Researcher: A leucine sits on a strand in the middle of this site, with isoleucines and glutamines around it. The target is a FeoA-like domain protein from Clostridia, and the binder is a nanobody.

Target sequence: MSHVFSLAKLKIGQIGEIVELKENGKTTIMSEKLGIAKGMSVIVLQQAVDWLVQIGSSQITLSKEMLNNIQVKEANI

Starting nanobody: QVQLQESGGGLVQAGGSLRLSCAASGSISSNYTWTWYRQAPGKQREWVATMLATGRTYYASSVEGRFTLSRDNAKNTVYLQMNSLKPEDTAVYYCNLLQDNVHYWGQGTQVTVSS

Backbone model:
């Protein structure tokens, strides 16, 4: 089984899959406004102060706090 | 279903150029993402470059300025122009198409850069 870890630990080049969004007001906003949900593919494109990530078909800039609210597993592909 | 076929790999001397192609068969959605990865023997797969459906591109720092993505939408094909090649660019190059939350992979094309 793949280990679950914070999106903040996903390396550039790894393909991740969202397995959990920590429940709070910020994850509700992510789901409703940004379309971020369990089962979506994630790729890290840039690791600046805020990270640029591809989630599903969308590109989203996430703060470190937001990265830690998203739990992923490494995709076996 | 989508099938991808890479081509354009080969043996080239350092400083040379190659152009890789990745052609998709089947249906491509409007919300796709093309990505090139590479993998050298004994190493983990490395991200090289990504092109969004909008045409916007992103590159790994190791290749920025030397590699350029382009596409031909009529042929459902993405290209990777590789200039100023170095021995450390030697790898099998894979294209990946992400659409509808599914990753499709080609079988890879070998690039070998001799010193």
């Amino acid at each position: 089984m793949s280990h679950v870890f914070s999106l903040a630990k996903l390396k550039i080049g790894q393909i991740g899959e969202i397995v959990e969004l920590k429940e709070n007001g910020k994850t509700t906003i992510m789901s409703e406004k940004l379309g971020i949900a369990k089962g979506m593919s994630v790729i890290v494109l840039q690791q600046a102060v805020d990270w640029l990530v591809q989630i599903g078909s969308s590109q989203i800039t996430l703060s470190k706090e937001m990265l830690n609210n998203i739990q992923v597993k490494e995709a076996n592909i | 279903q989508v099938q991808l076929q890479e081509s354009g790999g080969g043996l080239v001397q350092a400083g040379g150029s190659l152009r890789l192609s990745c052609a998709a068969s089947g249906s491509i959605s409007s919300n796709y993402t093309w990505t090139w990865y590479r993998q050298a023997p004994g190493k983990q797969r490395e991200w090289v470059a990504t092109m969004l459906a909008t045409g916007r591109t992103y590159y790994a720092s190791s290749v920025e300025g030397r590699f350029t993505l382009s596409r031909d939408n009529a042929k459902n094909t993405v290209y990777l122009q590789m200039n100023s090649l170095k021995p450390e660019d030697t790898a099998v190059y894979y294209c990946n198409l992400l659409q509808d939350n599914v990753h499709y992979w080609g079988q890879g094309t070998q690039v070998t850069v001799s010193s």

Numbering runs sequentially along each chain, without an antibody scheme. How do the two meet?

Modeller: Every structure and outcome here is a computed prediction, with no lab measurement behind it. That leucine is the target's L45, and the binder's W47, T50 and Y58 lie against it. The binder's Y37, H103 and W105 gather on target I15, while its N101 reaches the strand from G39 to S41. We compare each variant with the reference, meaning the best design so far.

Researcher: How does N101->W, in CDR3, look for binding?

Modeller: Poor; predicted binding deteriorates sharply. The asparagine hydrogen-bonds to the backbone of target G39 and S41 and rests against M40. With tryptophan, no reliable pose emerges. A bulky indole probably cannot reproduce the close polar contacts of a small amide.

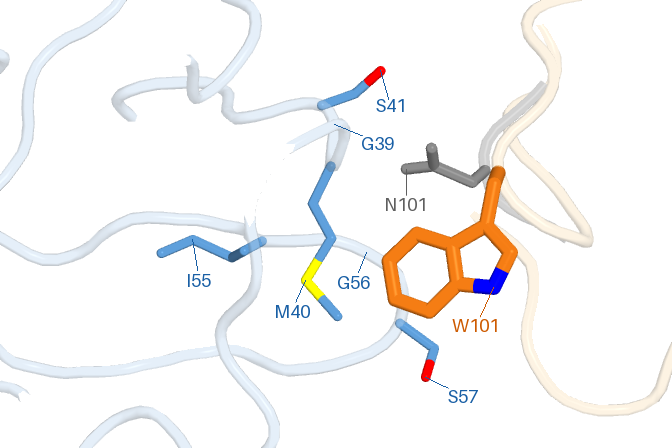
N101->W beside target G39, M40, S41 and G56, with the old side chain gray, the new one orange and target residues blue. Dashes in these pictures mark polar contacts in a single prediction; a bond that most other predictions lack is treated as absent in the text.

Researcher: Tell me what T50->Y + N101->E does to affinity for the target.

Modeller: It lowers predicted affinity greatly. The binder's T50, in CDR2, touches target L45 in the reference, but the variant has no dependable pose. Glutamate at 101 adds a charge and cannot donate hydrogen bonds as the amide does, which could be costly. With both edits together, though, neither can be singled out.

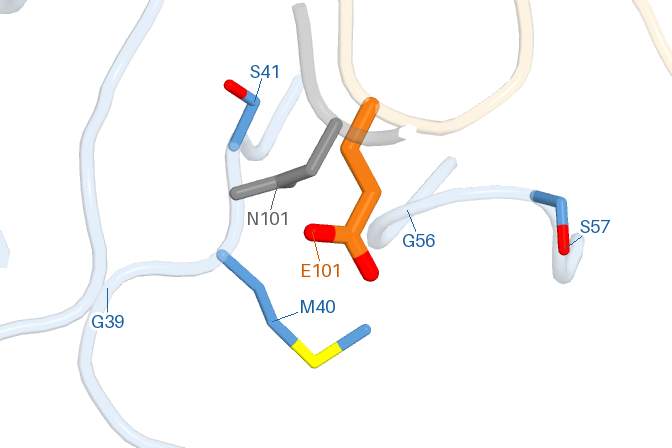
N101->E near target G39, M40, S41, G56 and S57.

Researcher: Could Y58->A, in CDR2, strengthen binding?

Modeller: No, it is expected to reduce binding. The tyrosine lies across target L45, L52 and Q59, and with alanine the placement becomes uncertain. A methyl group presumably leaves too much of that largely hydrophobic surface uncovered.

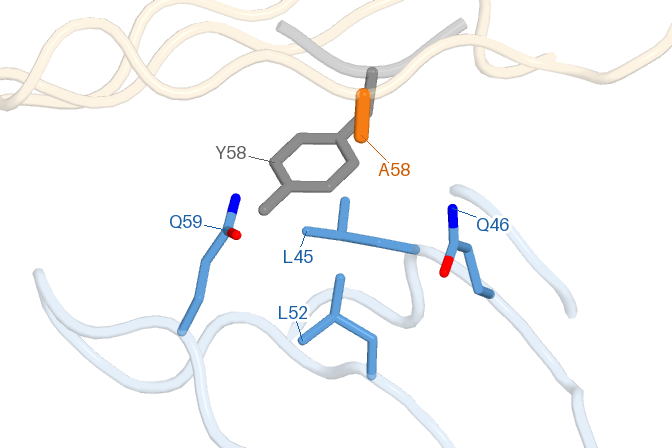
Y58->A with target L45, Q46, L52 and Q59.

Researcher: Is N31->G + T50->Y an improvement over the reference?

Modeller: Yes, a large predicted improvement, and both edits carry forward. Where threonine reaches only target L45, Y50 lies against I12, I43 and L45 and hydrogen-bonds to the backbone of G13 and V44. The binder's L52 also gains target L45 and its L98 gains I43, although its N101 loses the bond to G39.

Position 31, in CDR1, only grazes the target either way: asparagine near S57, glycine near Q54, G56 and S57. The contacts point to tyrosine, with a ring for the hydrophobic patch and a hydroxyl for the backbone, but glycine may help by changing the loop's shape. This result also casts suspicion on the glutamate in the earlier pair.

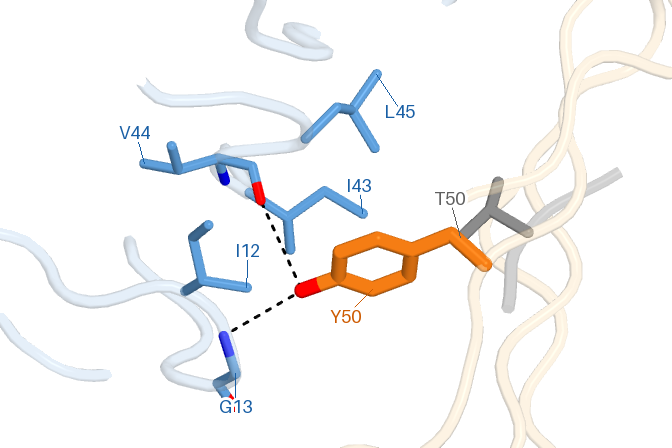
T50->Y among target I12, G13, I43, V44 and L45.

Researcher: How does N101->T look on this new reference?

Modeller: Poor; modelled binding falls steeply. Here the asparagine still touches target M40 and bonds to the S41 backbone, whereas the threonine variant cannot be placed with confidence. Being small and polar is apparently not enough, and the amide's reach and geometry seem to matter.

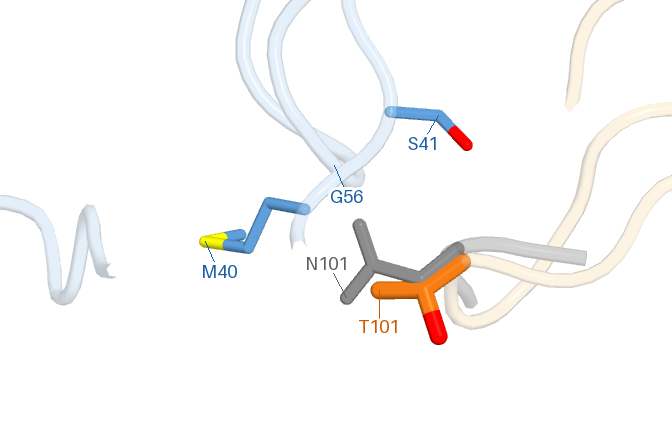
N101->T next to target M40, S41 and G56.

Researcher: What does G31->S + Y50->R do to affinity?

Modeller: It lowers it a great deal in the prediction, and no convincing pose remains. The binder's G31 has only glancing contacts to lose, while its Y50 has both hydrophobic packing and backbone bonds. Arginine would bring a charge among target I12, I43 and L45, which seems the likelier problem, though serine's share is not isolated.

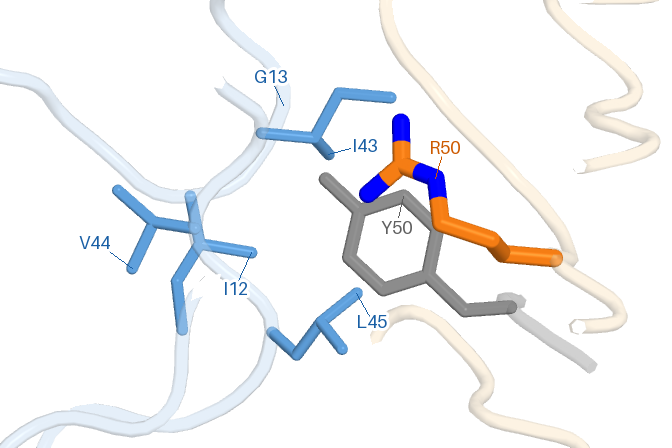
Y50->R with target I12, G13, I43, V44 and L45.

Researcher: Could R56->S, in CDR2, boost binding?

Modeller: No, predicted binding stays about level, so the reference keeps its arginine. That side chain only brushes target Q46, and serine makes no lasting contact. The position appears to contribute little in this design.

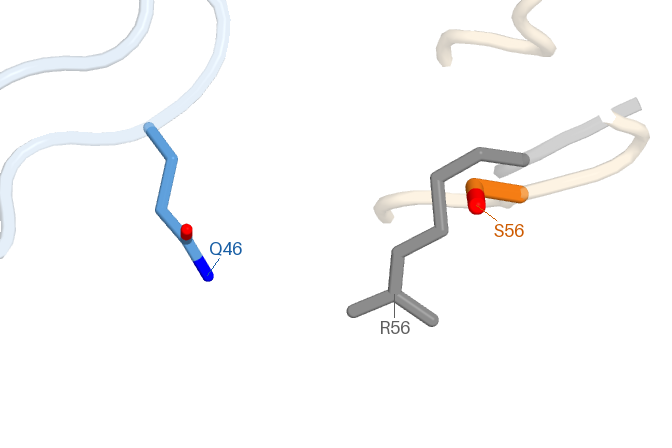
R56->S near target Q46.

Researcher: Is Y50->L an improvement over the reference?

Modeller: No, it is predicted to be a big step backward. Leucine keeps target L45 but gives up I12, I43 and the backbone bonds to G13 and V44. The binder's L52 loses target L45 and its L98 loses I43, while its Y37 picks up I15. This single edit shows that the tyrosine matters to the prediction. Hydrophobicity alone seems insufficient, since leucine has neither the length nor the hydroxyl.

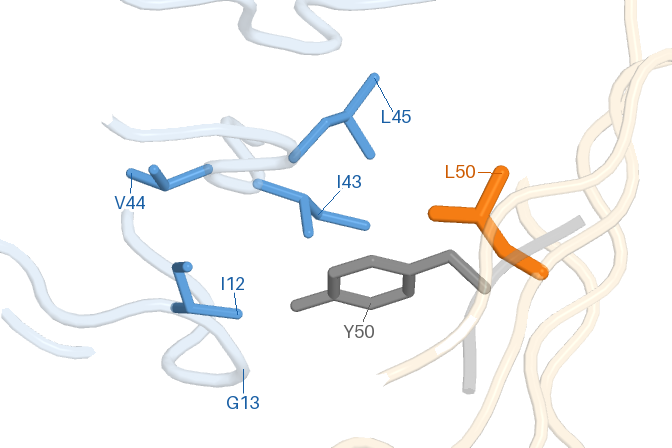
Y50->L facing target I12, G13, I43, V44 and L45.

Researcher: How does R56->Y + H103->T look for binding?

Modeller: Unfavorable; computed binding deteriorates. The binder's Y56 gains a hydrogen bond to target Q46. In CDR3, however, H103 touches target I15 and I77 and bonds to S41, and threonine keeps only I15. The binder's R45 loses its bond to the I77 backbone, and its Y50 slips off I12 and I43.

New hydrogen bonds do form, from binder Y37, Y50 and L98 to target G13, L45 and Q54 respectively. They may reflect a shifted fit with poorer packing, but I cannot divide the loss between the edits.

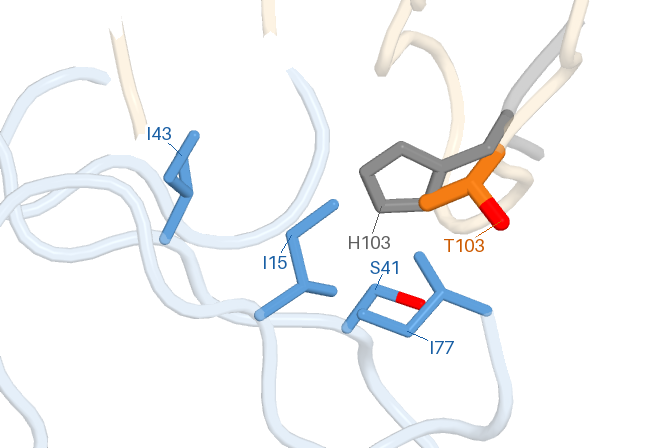
H103->T with target I15, S41, I43 and I77.

Researcher: Tell me what N101->F does to affinity.

Modeller: It lowers predicted affinity severely, leaving no trustworthy pose. Phenylalanine might seem a good partner for target M40, but it cannot replace the asparagine's side-chain hydrogen bonding at S41. As with tryptophan, bulk may add to the problem.

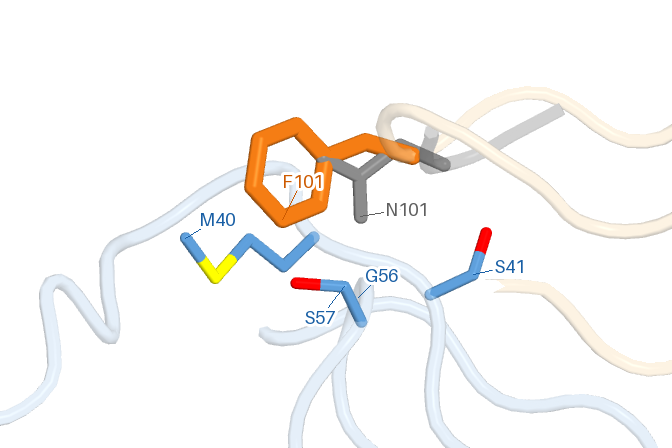
N101->F beside target M40, S41, G56 and S57.

Researcher: Could Y58->M + H103->I strengthen binding?

Modeller: No, they are expected to weaken it. The binder's Y58 now lies on target Q46 and L52, and methionine leaves both for I12. Isoleucine at 103 keeps target I15 but loses I77 and the S41 bond. The binder's Y50 again comes off I12 and I43 and trades its V44 backbone bond for L45, while its Y37 bonds to G13.

Both variants that replace the histidine shift in a similar way, which suggests that it helps seat the binder. Each includes another edit, so that remains an inference.

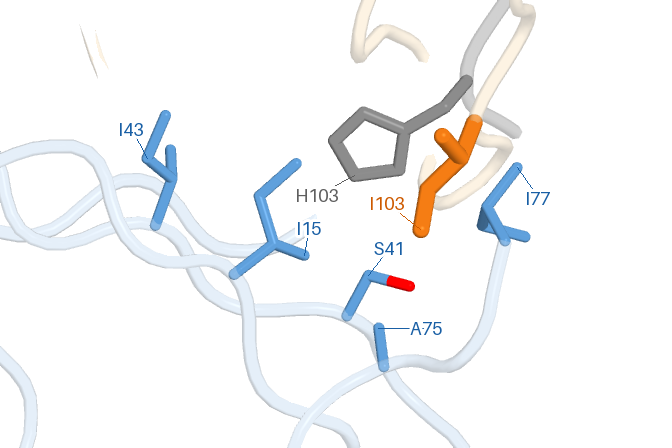
H103->I among target I15, S41, I43, A75 and I77.

Researcher: Is L52->N, in the binder's CDR2, an improvement?

Modeller: No, it is a major step backward in the prediction. The binder's leucine rests on target L45 and Q59, and with asparagine the complex has no well-defined arrangement. The side chains are similar in size, so the likely cost is putting a polar amide against a hydrophobic one.

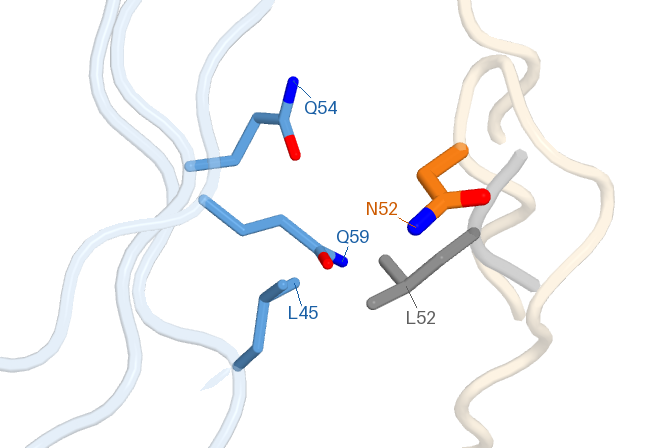
Binder L52->N with target L45, Q54 and Q59.

Researcher: How does Y58->F look for binding?

Modeller: Promising; predicted binding improves, and this becomes the reference. Phenylalanine touches the same target residues, Q46 and L52, so the ring appears sufficient without the hydroxyl. Nearby, the binder's R56 gains a hydrogen bond to Q46. Removing the hydroxyl may ease burial or make room for that bond, but the contacts do not settle the reason.

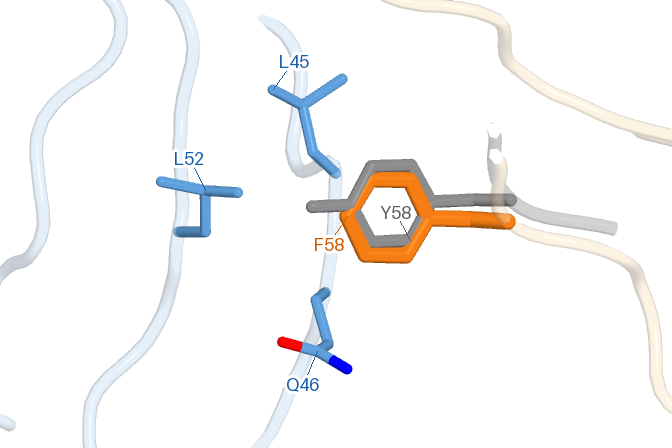
Y58->F against target L45, Q46 and L52.

Researcher: What does T33->L, in CDR1, do to affinity?

Modeller: It raises predicted affinity, and the leucine carries forward. Threonine touches target I43 and hydrogen-bonds to Q54. Leucine gives up that bond but lies against I43, L45 and Q54, and the binder's F58 gains L45 as well. In exchange, the binder's Y50 loses I12 and its V44 bond, and its L98 loses I43. Fuller hydrophobic cover around target L45 seems to outweigh those losses.

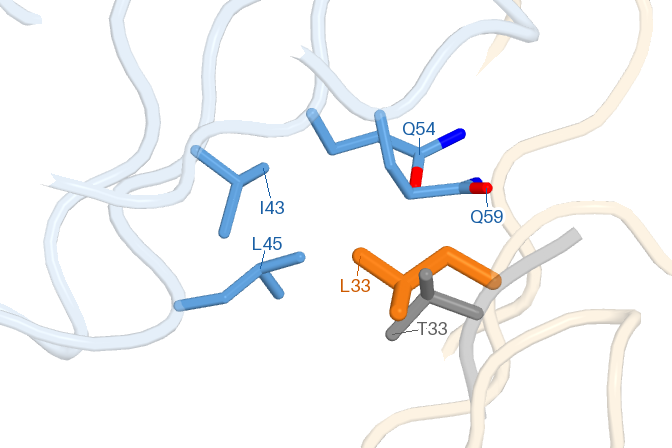
T33->L with target I43, L45, Q54 and Q59.

Researcher: Could F58->K boost binding?

Modeller: No, modelled binding drops. The ring covers target L45, Q46 and L52, whereas lysine only skims I12 and L45. The binder's Y50 loses I43 and moves its backbone bond from G13 to L45. Its Y37 gains a bond to G13 and its H103 reaches I43, apparently without compensating. A flexible, charged side chain is probably a poor substitute for a flat nonpolar face here.

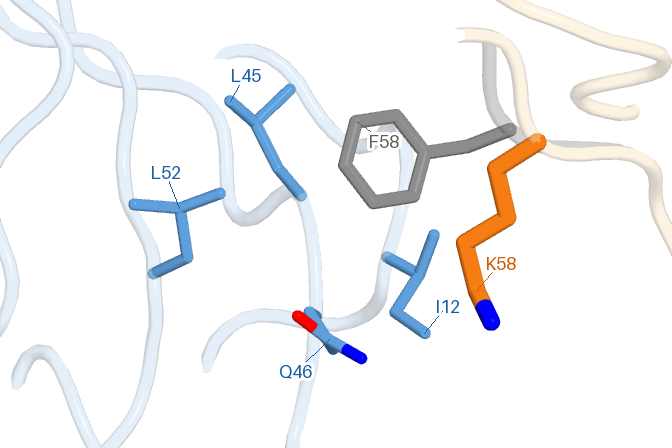
F58->K near target I12, L45, Q46 and L52.

Researcher: Is T54->N, in the binder's CDR2, an improvement over the reference?

Modeller: No, it is predicted to be on par, and threonine stays. Neither side chain makes persistent contact with the target, so exchanging one small polar residue for another has little to act on.

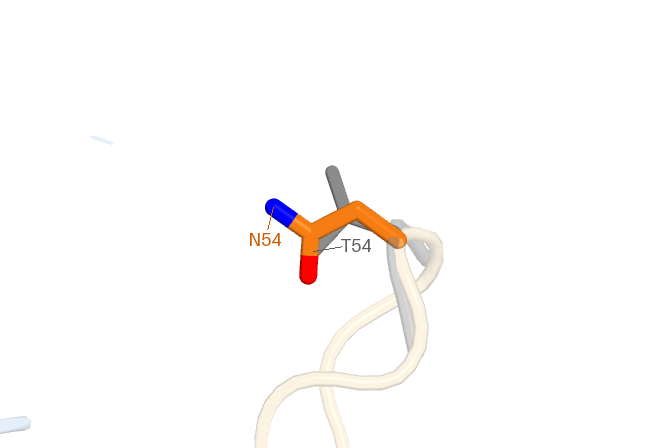
Binder T54->N, with no target residue close enough to draw.

Researcher: How does Y50->K look for binding?

Modeller: Very poor; predicted binding collapses and the pose becomes unreliable. In this reference, the tyrosine lies on target I43 and L45 and bonds to the G13 backbone. Lysine has length and can donate a hydrogen bond, but it lacks the ring and would put a charge in a hydrophobic spot. That fits the earlier arginine variant.

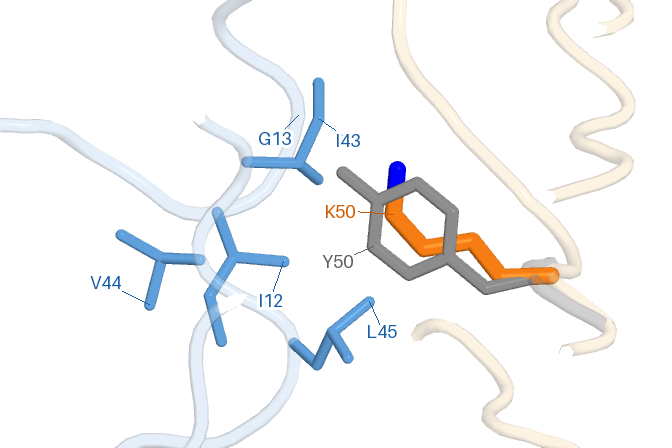
Y50->K, laid onto the earlier design's pose, with target I12, G13, I43, V44 and L45.

Researcher: Tell me what R56->T + N101->F does to affinity.

Modeller: It lowers computed affinity sharply. The binder's N101 bonds to the backbone of both target G39 and S41 in this reference and touches M40. Phenylalanine abandons all three for target G56. At binder position 56, arginine only grazes target Q46 and L52, and threonine makes no stable contact. The binder's F58 also loses L45, while its H103 gains I43. Phenylalanine is the likelier cause, since it fares badly alone in an earlier design, where serine at 56 changes little.

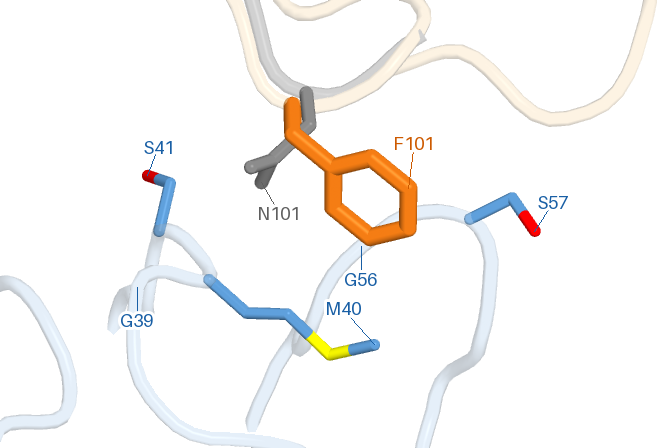
N101->F with target G39, M40, S41, G56 and S57.

Researcher: Which design comes out best overall?

Modeller: The one carrying N31->G + T33->L + T50->Y + Y58->F. It is predicted to bind far better than the starting nanobody, and its modelled interface is confident.

Final nanobody: QVQLQESGGGLVQAGGSLRLSCAASGSISSGYLWTWYRQAPGKQREWVAYMLATGRTFYASSVEGRFTLSRDNAKNTVYLQMNSLKPEDTAVYYCNLLQDNVHYWGQGTQVTVSS

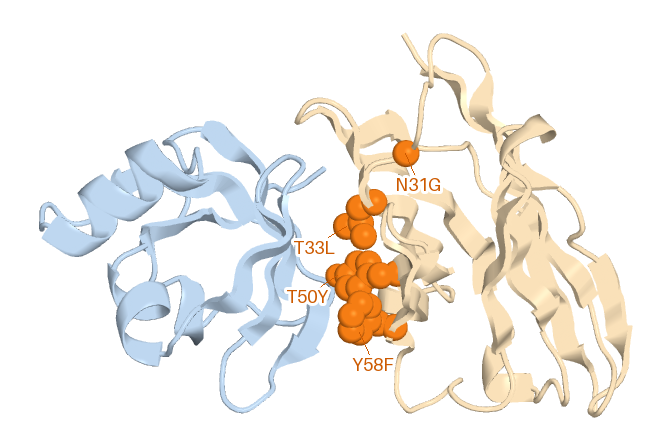
The whole final complex, with the target pale blue, the binder pale orange and the side chains that differ from the start as orange spheres.

Researcher: So what does this target want from a binder?

Modeller: The predictions favor close nonpolar cover of target I43 and L45, together with well-placed bonds to the target's backbone. On the binder, that means leucines at 33 and 52, phenylalanine at 58, and tyrosine at 50, which both packs and bonds to target G13. At the G39 to S41 strand they favor asparagine at 101, as every variant replacing it does far worse.

Histidine at 103 seems worth keeping to bridge target I15, I77 and S41, though it is never changed alone, and the same caution applies to glycine at 31. The binder's framework completes the interface, with W47 on target I12 and G13, W105 on I15 and I77, and R45 bonded to the I77 backbone. Binder positions 54 and 56 tolerate the small polar swaps tried alone.

The predictions argue against charge at binder positions 50 and 58, losing the ring at either, a polar residue at 52, and bulk at 101. They also give no reason to pursue extra hydrogen bonds at the expense of the hydrophobic packing.